# A minibinder for a catechol 2,3-dioxygenase-like enzyme

The target is a Burkholderiaceae enzyme of the catechol 2,3-dioxygenase-like lactoylglutathione lyase family. Its site combines hydrophobic strand residues, neighbouring loops and the side of a helix.

Target sequence: MTDTHIMQTMKLNHLSFPSADTTATAQFFERYLGFRIAGRWEQSYIIKRQGFDVVIDHASDYRPEWPRNFHAGFELPTLEALQALYDTFRSEGVQLETGIFNNGRGSRFFCREPGGVMFELNTRSDAAPEYQGTFEE

Starting binder, 67 residues: MSRFPSLPLEEGEEFARAGPSYEIAAQRAYEQYAAEGNSEEGKRKLERVVEELRRQIREERRRARRR

Folding the sequences together gives this model.
């Protein structure tokens, strides 16, 4: 192996962010995004999914804010799956920023978890041909 | 076939290139217009939102050049 392969062995294995309501945030991830609550300690949670962790810390003295374009995305394999998740969010009162729309890059919608972090849920199943390779290596 | 209201393709791509916050704001305005029945008053409101978003994008680009 050459030196350039060392960087390809790194794994993005976690993110950490604050929430004003860590229990609501952790429960959102567990209920809707396929995470498992793996641990908690004073006002914090570790949640896990597919080798990726999220650490949620309590923000008792402030309301967390992020730059307006900050978000993370989850991809679903089909428009039908995306629609089903959207309908679930809508019926259960998850904060939806948009409906489902497609500006050529594939269908998607934006929402917020209870602590205010924005998420994009998307599919490439109906993306224009030039966008089918998005996220591929 | 109107289950997923979207901006016209050109405007959608315009705001997507400007960033997610502009894309979301434009999409929300279009959804509101559709929810109000595509009325003439709703169309004028949508046009004002689109114009304001374009103004903000120009202002943001002007500020970035001064840094």
């Amino acid at each position: 192996m050459t030196d350039t392969h060392i960087m390809q062995t790194m794994k993005l294995n976690h993110l950490s962010f604050p929430s004003a309501d860590t229990t609501a945030t952790a429960q959102f991830f567990e209920r809707y995004l396929g995470f498992r609550i793996a641990g908690r300690w004073e006002q914090s949670y570790i949640i896990k999914r597919q080798g990726f962790d999220v650490v949620i810390d309590h923000a008792s003295d402030y309301r967390p804010e992020w730059p307006r374009n900050f978000h993370a995305g989850f991809e679903l394999p089909t428009l039908e799956a995306l629609q089903a998740l959207y309908d679930t969010f809508r019926s259960e009162g998850v904060q939806l920023e948009t409906g489902i729309f497609n500006n050529g890059r594939g269908s998607r919608f934006f929402c917020r978890e209870p602590g205010g972090v924005m998420f994009e849920l998307n599919t490439r199943s109906d993306a224009a041909p030039e966008y089918q390779g998005t996220f591929e290596e | 076939m109107s289950r997923f209201p979207s901006l016209p393709l050109e405007e959608g791509e315009e705001f997507a290139r400007a960033g997610p916050s502009y894309e979301i704001a434009a999409q929300r305005a279009y959804e509101q217009y559709a929810a109000e029945g595509n009325s003439e008053e709703g169309k004028r409101k949508l046009e004002r939102v689109v114009e304001e978003l374009r103004r903000q994008i120009r202002e943001e680009r002007r500020r970035a050049r001064r840094r």

Each effect below comes from a computed assessment of a predicted structure, so neither structures nor outcomes are measured. All substitutions are in the binder. Each mutant is compared with the parent, the best design so far, and its substitutions carry forward only if it becomes the new parent.

## Helix 2 and the N-terminal loop

Problem 1. Binder Glu13 grazes target Asn103, Ser21 hydrogen-bonds to target Arg68 and Asn69, and Arg28 forms a salt bridge with target Glu97. How do E13N, S21T and R28N together change binding?

Solution. They leave predicted binding about as it is. Asn13 hydrogen-bonds to target Arg105 and Tyr131, Thr21 loses the hydrogen bond to target Arg68, and Asn28 trades the salt bridge for a bond to the backbone of target Glu97. Gains and losses may cancel.

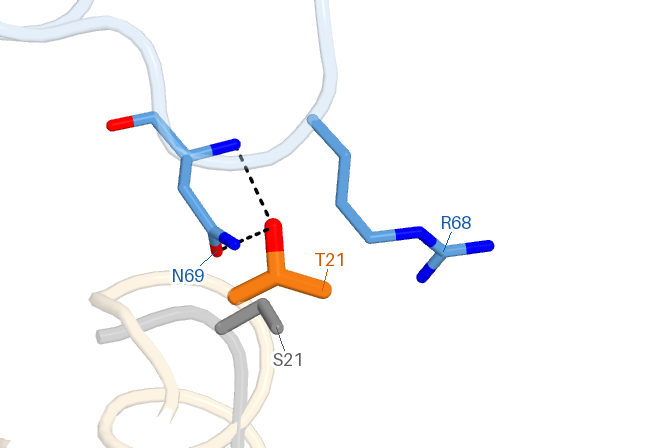
S21T is shown with the old side chain gray, the new one orange, and target Arg68 and Asn69 blue. Dashes in these pictures mark polar contacts in a single prediction; the text follows the consensus of the predictions, so the two can differ.

Problem 2. Binder Glu23 rests on target Phe101 and hydrogen-bonds to Asn103, Gln27 lies against target Thr98 and Phe101, and Ser21 bonds as before. Is the S21T, E23M, Q27H mutant worse at binding than the parent?

Solution. Yes, it is predicted to be worse, and it has no reliable placement. Since S21T is tolerated in the previous mutant, suspicion falls on the two substitutions beside target Phe101.

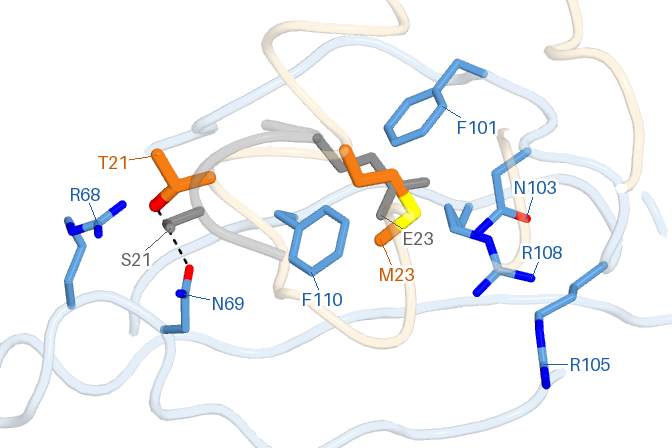
E23M and S21T appear with target Arg68, Asn69, Phe101 and Asn103.

Problem 3. Binder Pro5 brushes target Ile100 and Phe101, Pro20 meets target His71, and Ile24 sits on target Phe110 and Met118. What is the binding consequence of P5F, P20S and I24F?

Solution. Reduced predicted binding, with no dependable contacts to inspect. Phenylalanine may be too bulky at position 24, but that substitution is not isolated.

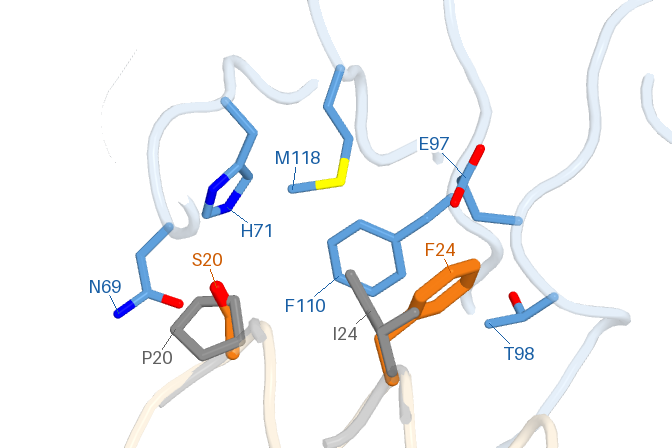
I24F and P20S are overlaid on the parent's pose near target His71, Phe110 and Met118.

Problem 4. Phe4, in the binder's N-terminal loop, contacts target Leu79, Gln83 and Ile100. How does F4P change binding?

Solution. It leaves modelled binding much the same. Pro4 keeps only the contact with target Ile100, suggesting that an aromatic ring is dispensable here.

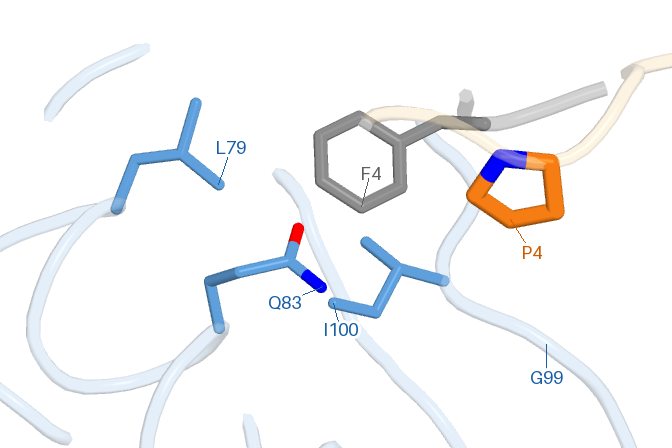
F4P is shown beside target Leu79, Gln83 and Ile100.

Problem 5. Binder Gly12, in helix 1, just reaches target Asn103, and Glu23 engages target Phe101 and Asn103. Glu31 touches target Thr98 and hydrogen-bonds to the backbone of target Gly99. Does the G12N, E23W, E31H mutant bind worse than the parent?

Solution. Yes, worse by prediction, and its position on the target is uncertain. Losing the hydrogen bonds of both glutamates is a plausible cause, though G12N may contribute.

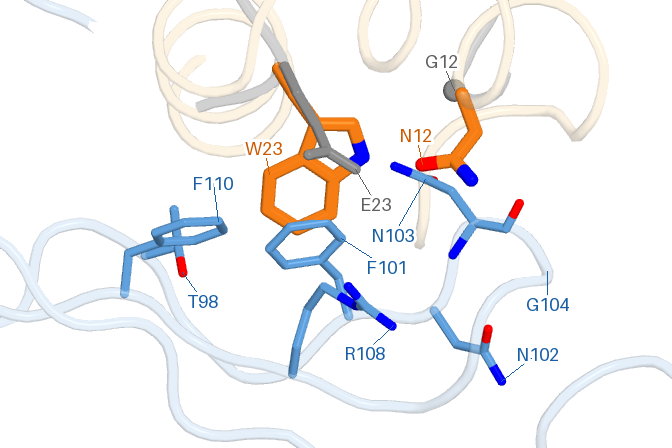
E23W and G12N are overlaid on the parent's pose near target Phe101, Asn103 and Gly104.

Problem 6. Binder Glu23 and Gln27 both lie against target Phe101, while Arg28 pairs with target Glu97. What do E23D, Q27L and R28H mean for binding?

Solution. Reduced computed binding, without a trustworthy pose. Aspartate keeps the charge but has less reach, and histidine is a poor salt-bridge partner. Either could matter, as could the loss of the Gln27 amide.

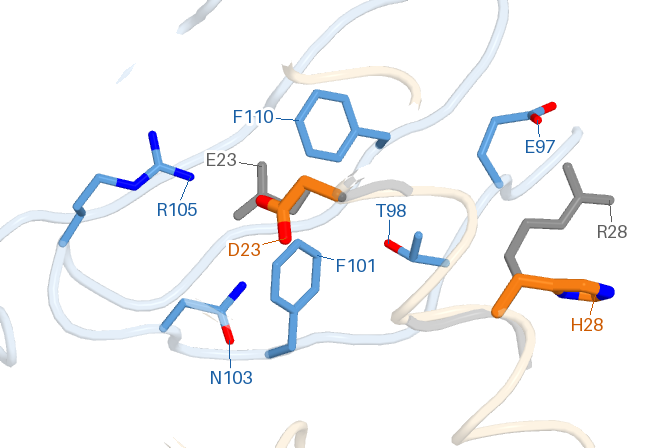
E23D and R28H are overlaid on the parent's pose near target Glu97, Phe101 and Asn103.

## The flanking helices and the target's loops

Problem 7. Glu60, in binder helix 3, makes only glancing contact with target Arg68. How does E60D change binding?

Solution. Predicted binding stays about level. Asp60 keeps both the charge and the faint contact, which probably explains why.

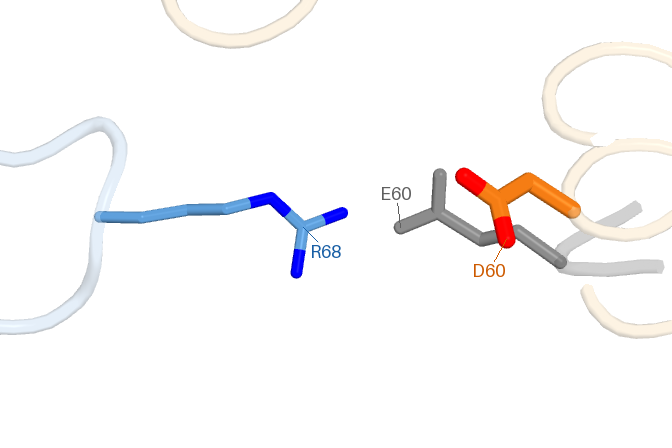
E60D is shown with target Arg68.

Problem 8. Ala16, in binder helix 1, lightly touches target Arg105. Is the A16K mutant worse at binding than the parent?

Solution. Yes, it is expected to be worse, and it cannot be placed with confidence. A long, positive side chain may crowd or repel the target's arginine.

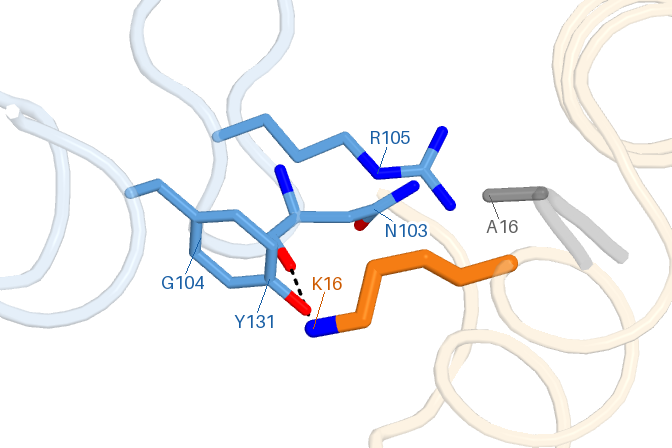
A16K appears near target Arg105 and Tyr131.

Problem 9. Leu9, also in binder helix 1, skims target Asn103. What is the binding consequence of L9R?

Solution. Enhanced predicted binding, and this mutant becomes the parent. Arg9 lies against target Gly104 and forms a salt bridge with target Glu130. Its length and charge likely let it use an acidic partner that leucine cannot.

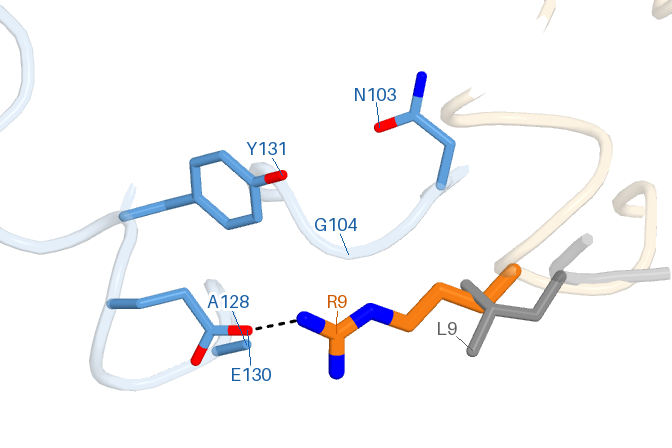
L9R is shown with target Asn103, Gly104 and Glu130.

Problem 10. In this parent, Phe4 contacts target Gln83 and Ile100, Glu23 target Phe101 and Asn103, and Glu31 target Thr98 and Gly99. How do F4N, E23S and E31I change binding?

Solution. They erode predicted binding severely, leaving no reliable pose. Serine is probably too short to replace Glu23, isoleucine has no side-chain hydrogen bond to offer, and asparagine is less hydrophobic than Phe4. Their shares of the loss are unknown.

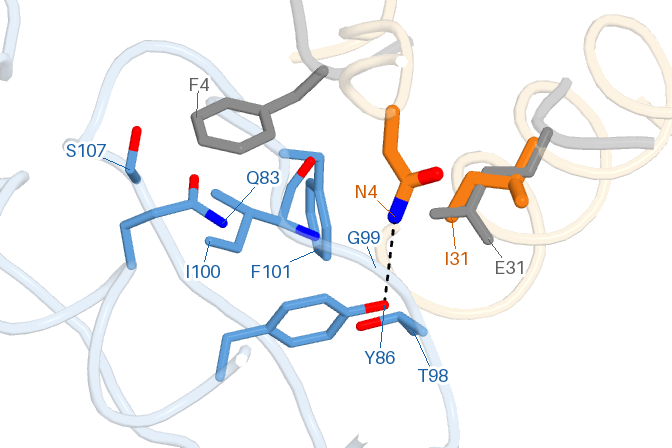
F4N and E31I appear with target Gln83, Thr98, Gly99 and Ile100.

Problem 11. Glu11, in binder helix 1, has no lasting contact with the target. Does the E11V mutant bind worse than the parent?

Solution. No, it is predicted to bind better and becomes the parent. Val11 makes no lasting contact either, but binder Pro20 now reaches target Phe110, and Ile24 reaches target Glu97. The effect seems indirect, and the contacts do not reveal how it arises.

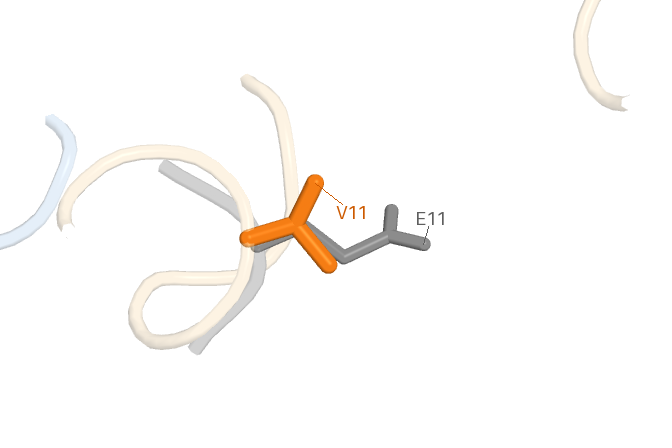
E11V is shown with no target residue near enough to draw.

Problem 12. Ser21, in binder helix 2, hydrogen-bonds to target Arg68 and Asn69. What does S21A mean for binding?

Solution. Enhanced modelled binding, giving a new parent. Ala21 gives up the side-chain hydrogen bonds but still rests on target Arg68 and bonds through its backbone to Asn69. Binder Tyr22 gains a hydrogen bond to target Arg68, and Pro20 meets target Met118. Perhaps the smaller side chain lets the helix settle better.

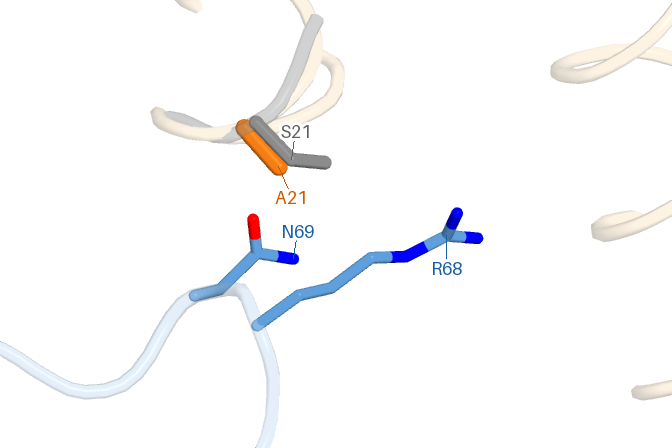
S21A is shown beside target Arg68 and Asn69.

## The N-terminal loop and the binder's outer positions

Problem 13. Binder Phe4 now contacts target Leu79 and Ile100, Pro5 brushes target Ile100 and Phe101, and Ser39, in a later loop, has no regular target partner. How do F4V, P5L and S39T change binding?

Solution. They boost predicted binding, and all three carry forward. Val4 touches target Leu79, Ile100 and Phe101, Leu5 forms a backbone-to-backbone hydrogen bond with target Ile100, and Thr39 remains unengaged. Binder Met1 and Ser2 gain contacts on the target helix bearing Gln83 and Tyr86, although Glu13 loses target Tyr131 and Pro20 loses target Met118. Replacing proline frees a backbone NH and may help the loop lie along the target, but no single substitution can be credited.

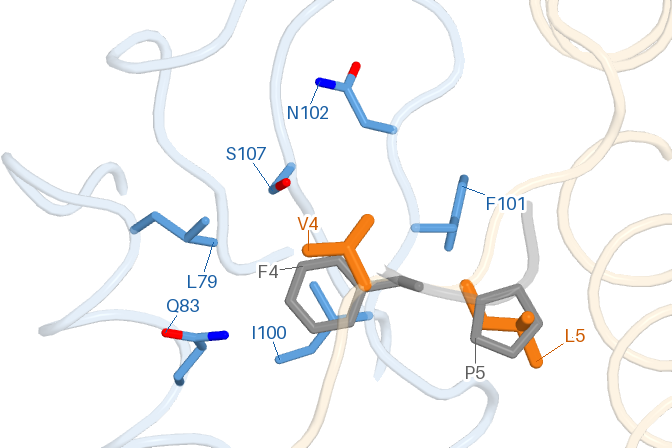
F4V and P5L appear with target Leu79, Ile100 and Phe101.

Problem 14. Binder Arg3 only grazes target Gln83 and Ile100. Is the R3E mutant worse at binding than the parent?

Solution. Yes, its computed binding is worse. Glu3 grazes just target Ile100. Despite added packing along helix 2, binder Ser2 loses its backbone bond to target Asp87, and Val4 loses target Leu79. The loop may sit less securely.

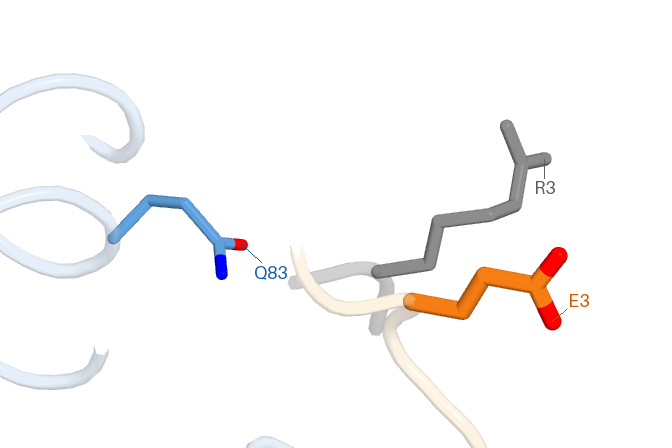
R3E is shown with target Gln83.

Problem 15. Glu40, in binder helix 3, makes no persistent target contact. What is the binding consequence of E40P?

Solution. Essentially unaltered predicted binding. Pro40 also stays off the interface, and proline is probably tolerated because it falls at the start of the helix.

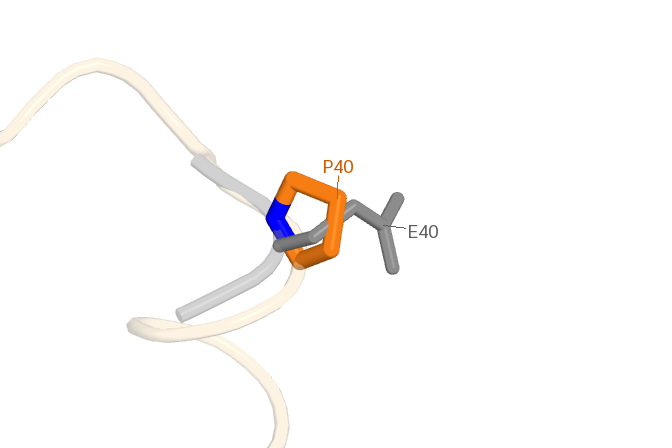
E40P is shown with no target residue in drawing range.

## Helix 2 and its surroundings

Problem 16. Binder Leu5 bonds to the backbone of target Ile100, Glu23 engages target Phe101 and Asn103, and Glu60 now forms a salt bridge with target Arg68. How do L5A, E23K and E60K change binding?

Solution. They sharply erode expected binding, and no credible pose emerges. Alanine can still make a backbone bond, so the charge reversals on this arginine-rich site are the likelier causes.

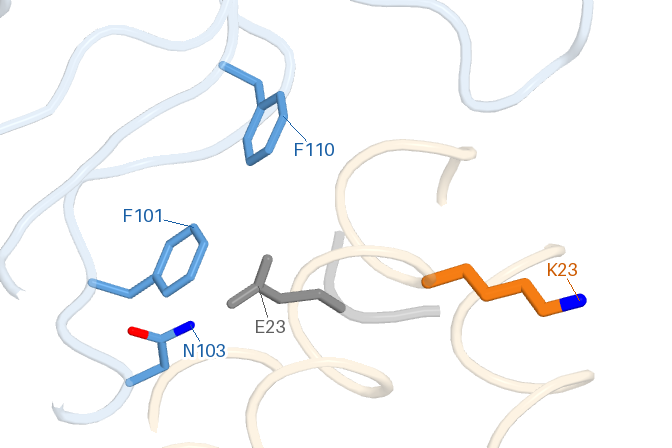
E23K appears with target Phe101, Asn103 and Phe110.

Problem 17. Binder Arg3 grazes target Gln83 and Ile100, Pro20 rests on target Asn69 and His71, and Val50, in helix 3, has no regular target contact. Does the R3E, P20T, V50L mutant bind worse than the parent?

Solution. No, it is predicted to bind better and becomes the parent. Thr20 keeps proline's contacts, adds a backbone hydrogen bond to target Asn69 and reaches target Phe110. Binder Glu13 bonds to target Tyr131 and escapes the like charge of target Glu130. Glu3 and Leu50 gain no contacts. Because R3E alone is unfavorable, P20T with its free backbone NH is the likeliest contributor, though it is not tested alone.

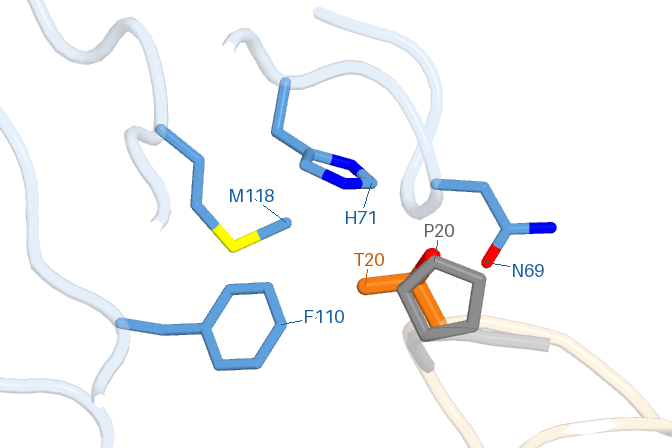
P20T is shown with target Asn69, His71, Phe110 and Met118.

Problem 18. Binder Glu23 rests on target Phe101, hydrogen-bonds to Asn103 and now forms a salt bridge with target Arg105. What does E23W mean for binding?

Solution. Greatly reduced predicted binding, with no dependable placement. Here position 23 is isolated: tryptophan cannot make the salt bridge, and its bulk probably fits poorly.

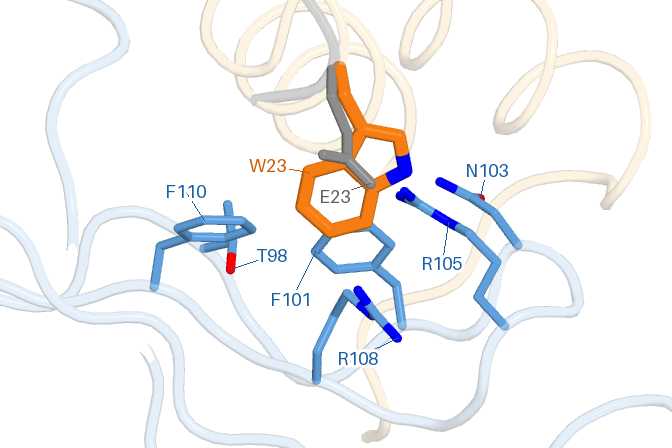
E23W is overlaid on the parent's pose near target Phe101, Asn103 and Arg105.

## The whole interface

The best design is the mutant from Problem 17, carrying R3E, F4V, P5L, L9R, E11V, P20T, S21A, S39T and V50L. Its predicted binding is far better than the starting binder's, and its interface is modelled with confidence.

Final sequence: MSEVLSLPREVGEEFARAGTAYEIAAQRAYEQYAAEGNTEEGKRKLERVLEELRRQIREERRRARRR

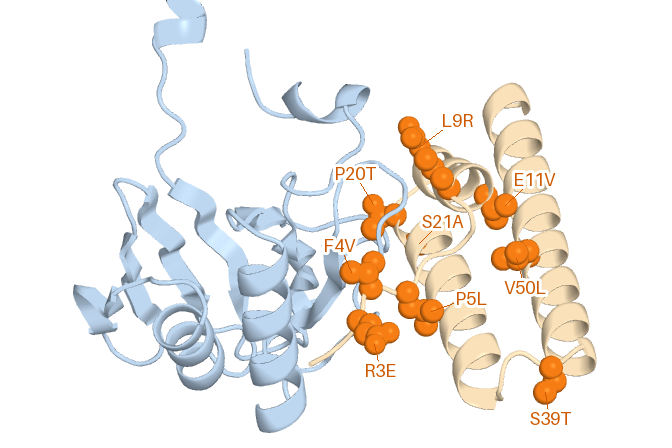
The final complex shows the target in pale blue, the binder in pale orange, and side chains that differ from the start as orange spheres.

The predictions favor a binder anchored by helix 2, with glutamate at position 23 meeting target Phe101, Asn103 and Arg105. Every mutant that replaces it fares worse, although only tryptophan is tested alone. The favored helix keeps aliphatic Ile24 on target Phe110 and Met118, and polar Gln27, Arg28 and Glu31 along the target loop from Glu97 to Phe101. Beside target Asn69, it has compact Thr20 and Ala21, both bonding through their backbones.

Around this core, the predictions favor a long, positive residue at position 9 for target Glu130, and an acid at 60 for target Arg68. The preferred N-terminal loop has Ser2 bonding to the target helix, a modest hydrophobic residue at 4, and a backbone at 5 free to pair with target Ile100. Valine at 11 also helps, apparently indirectly. The predictions argue against lysine at 16, against bulk at 23, and against combinations that strip the polar side chains from helix 2 or reverse the charges facing the target's arginines.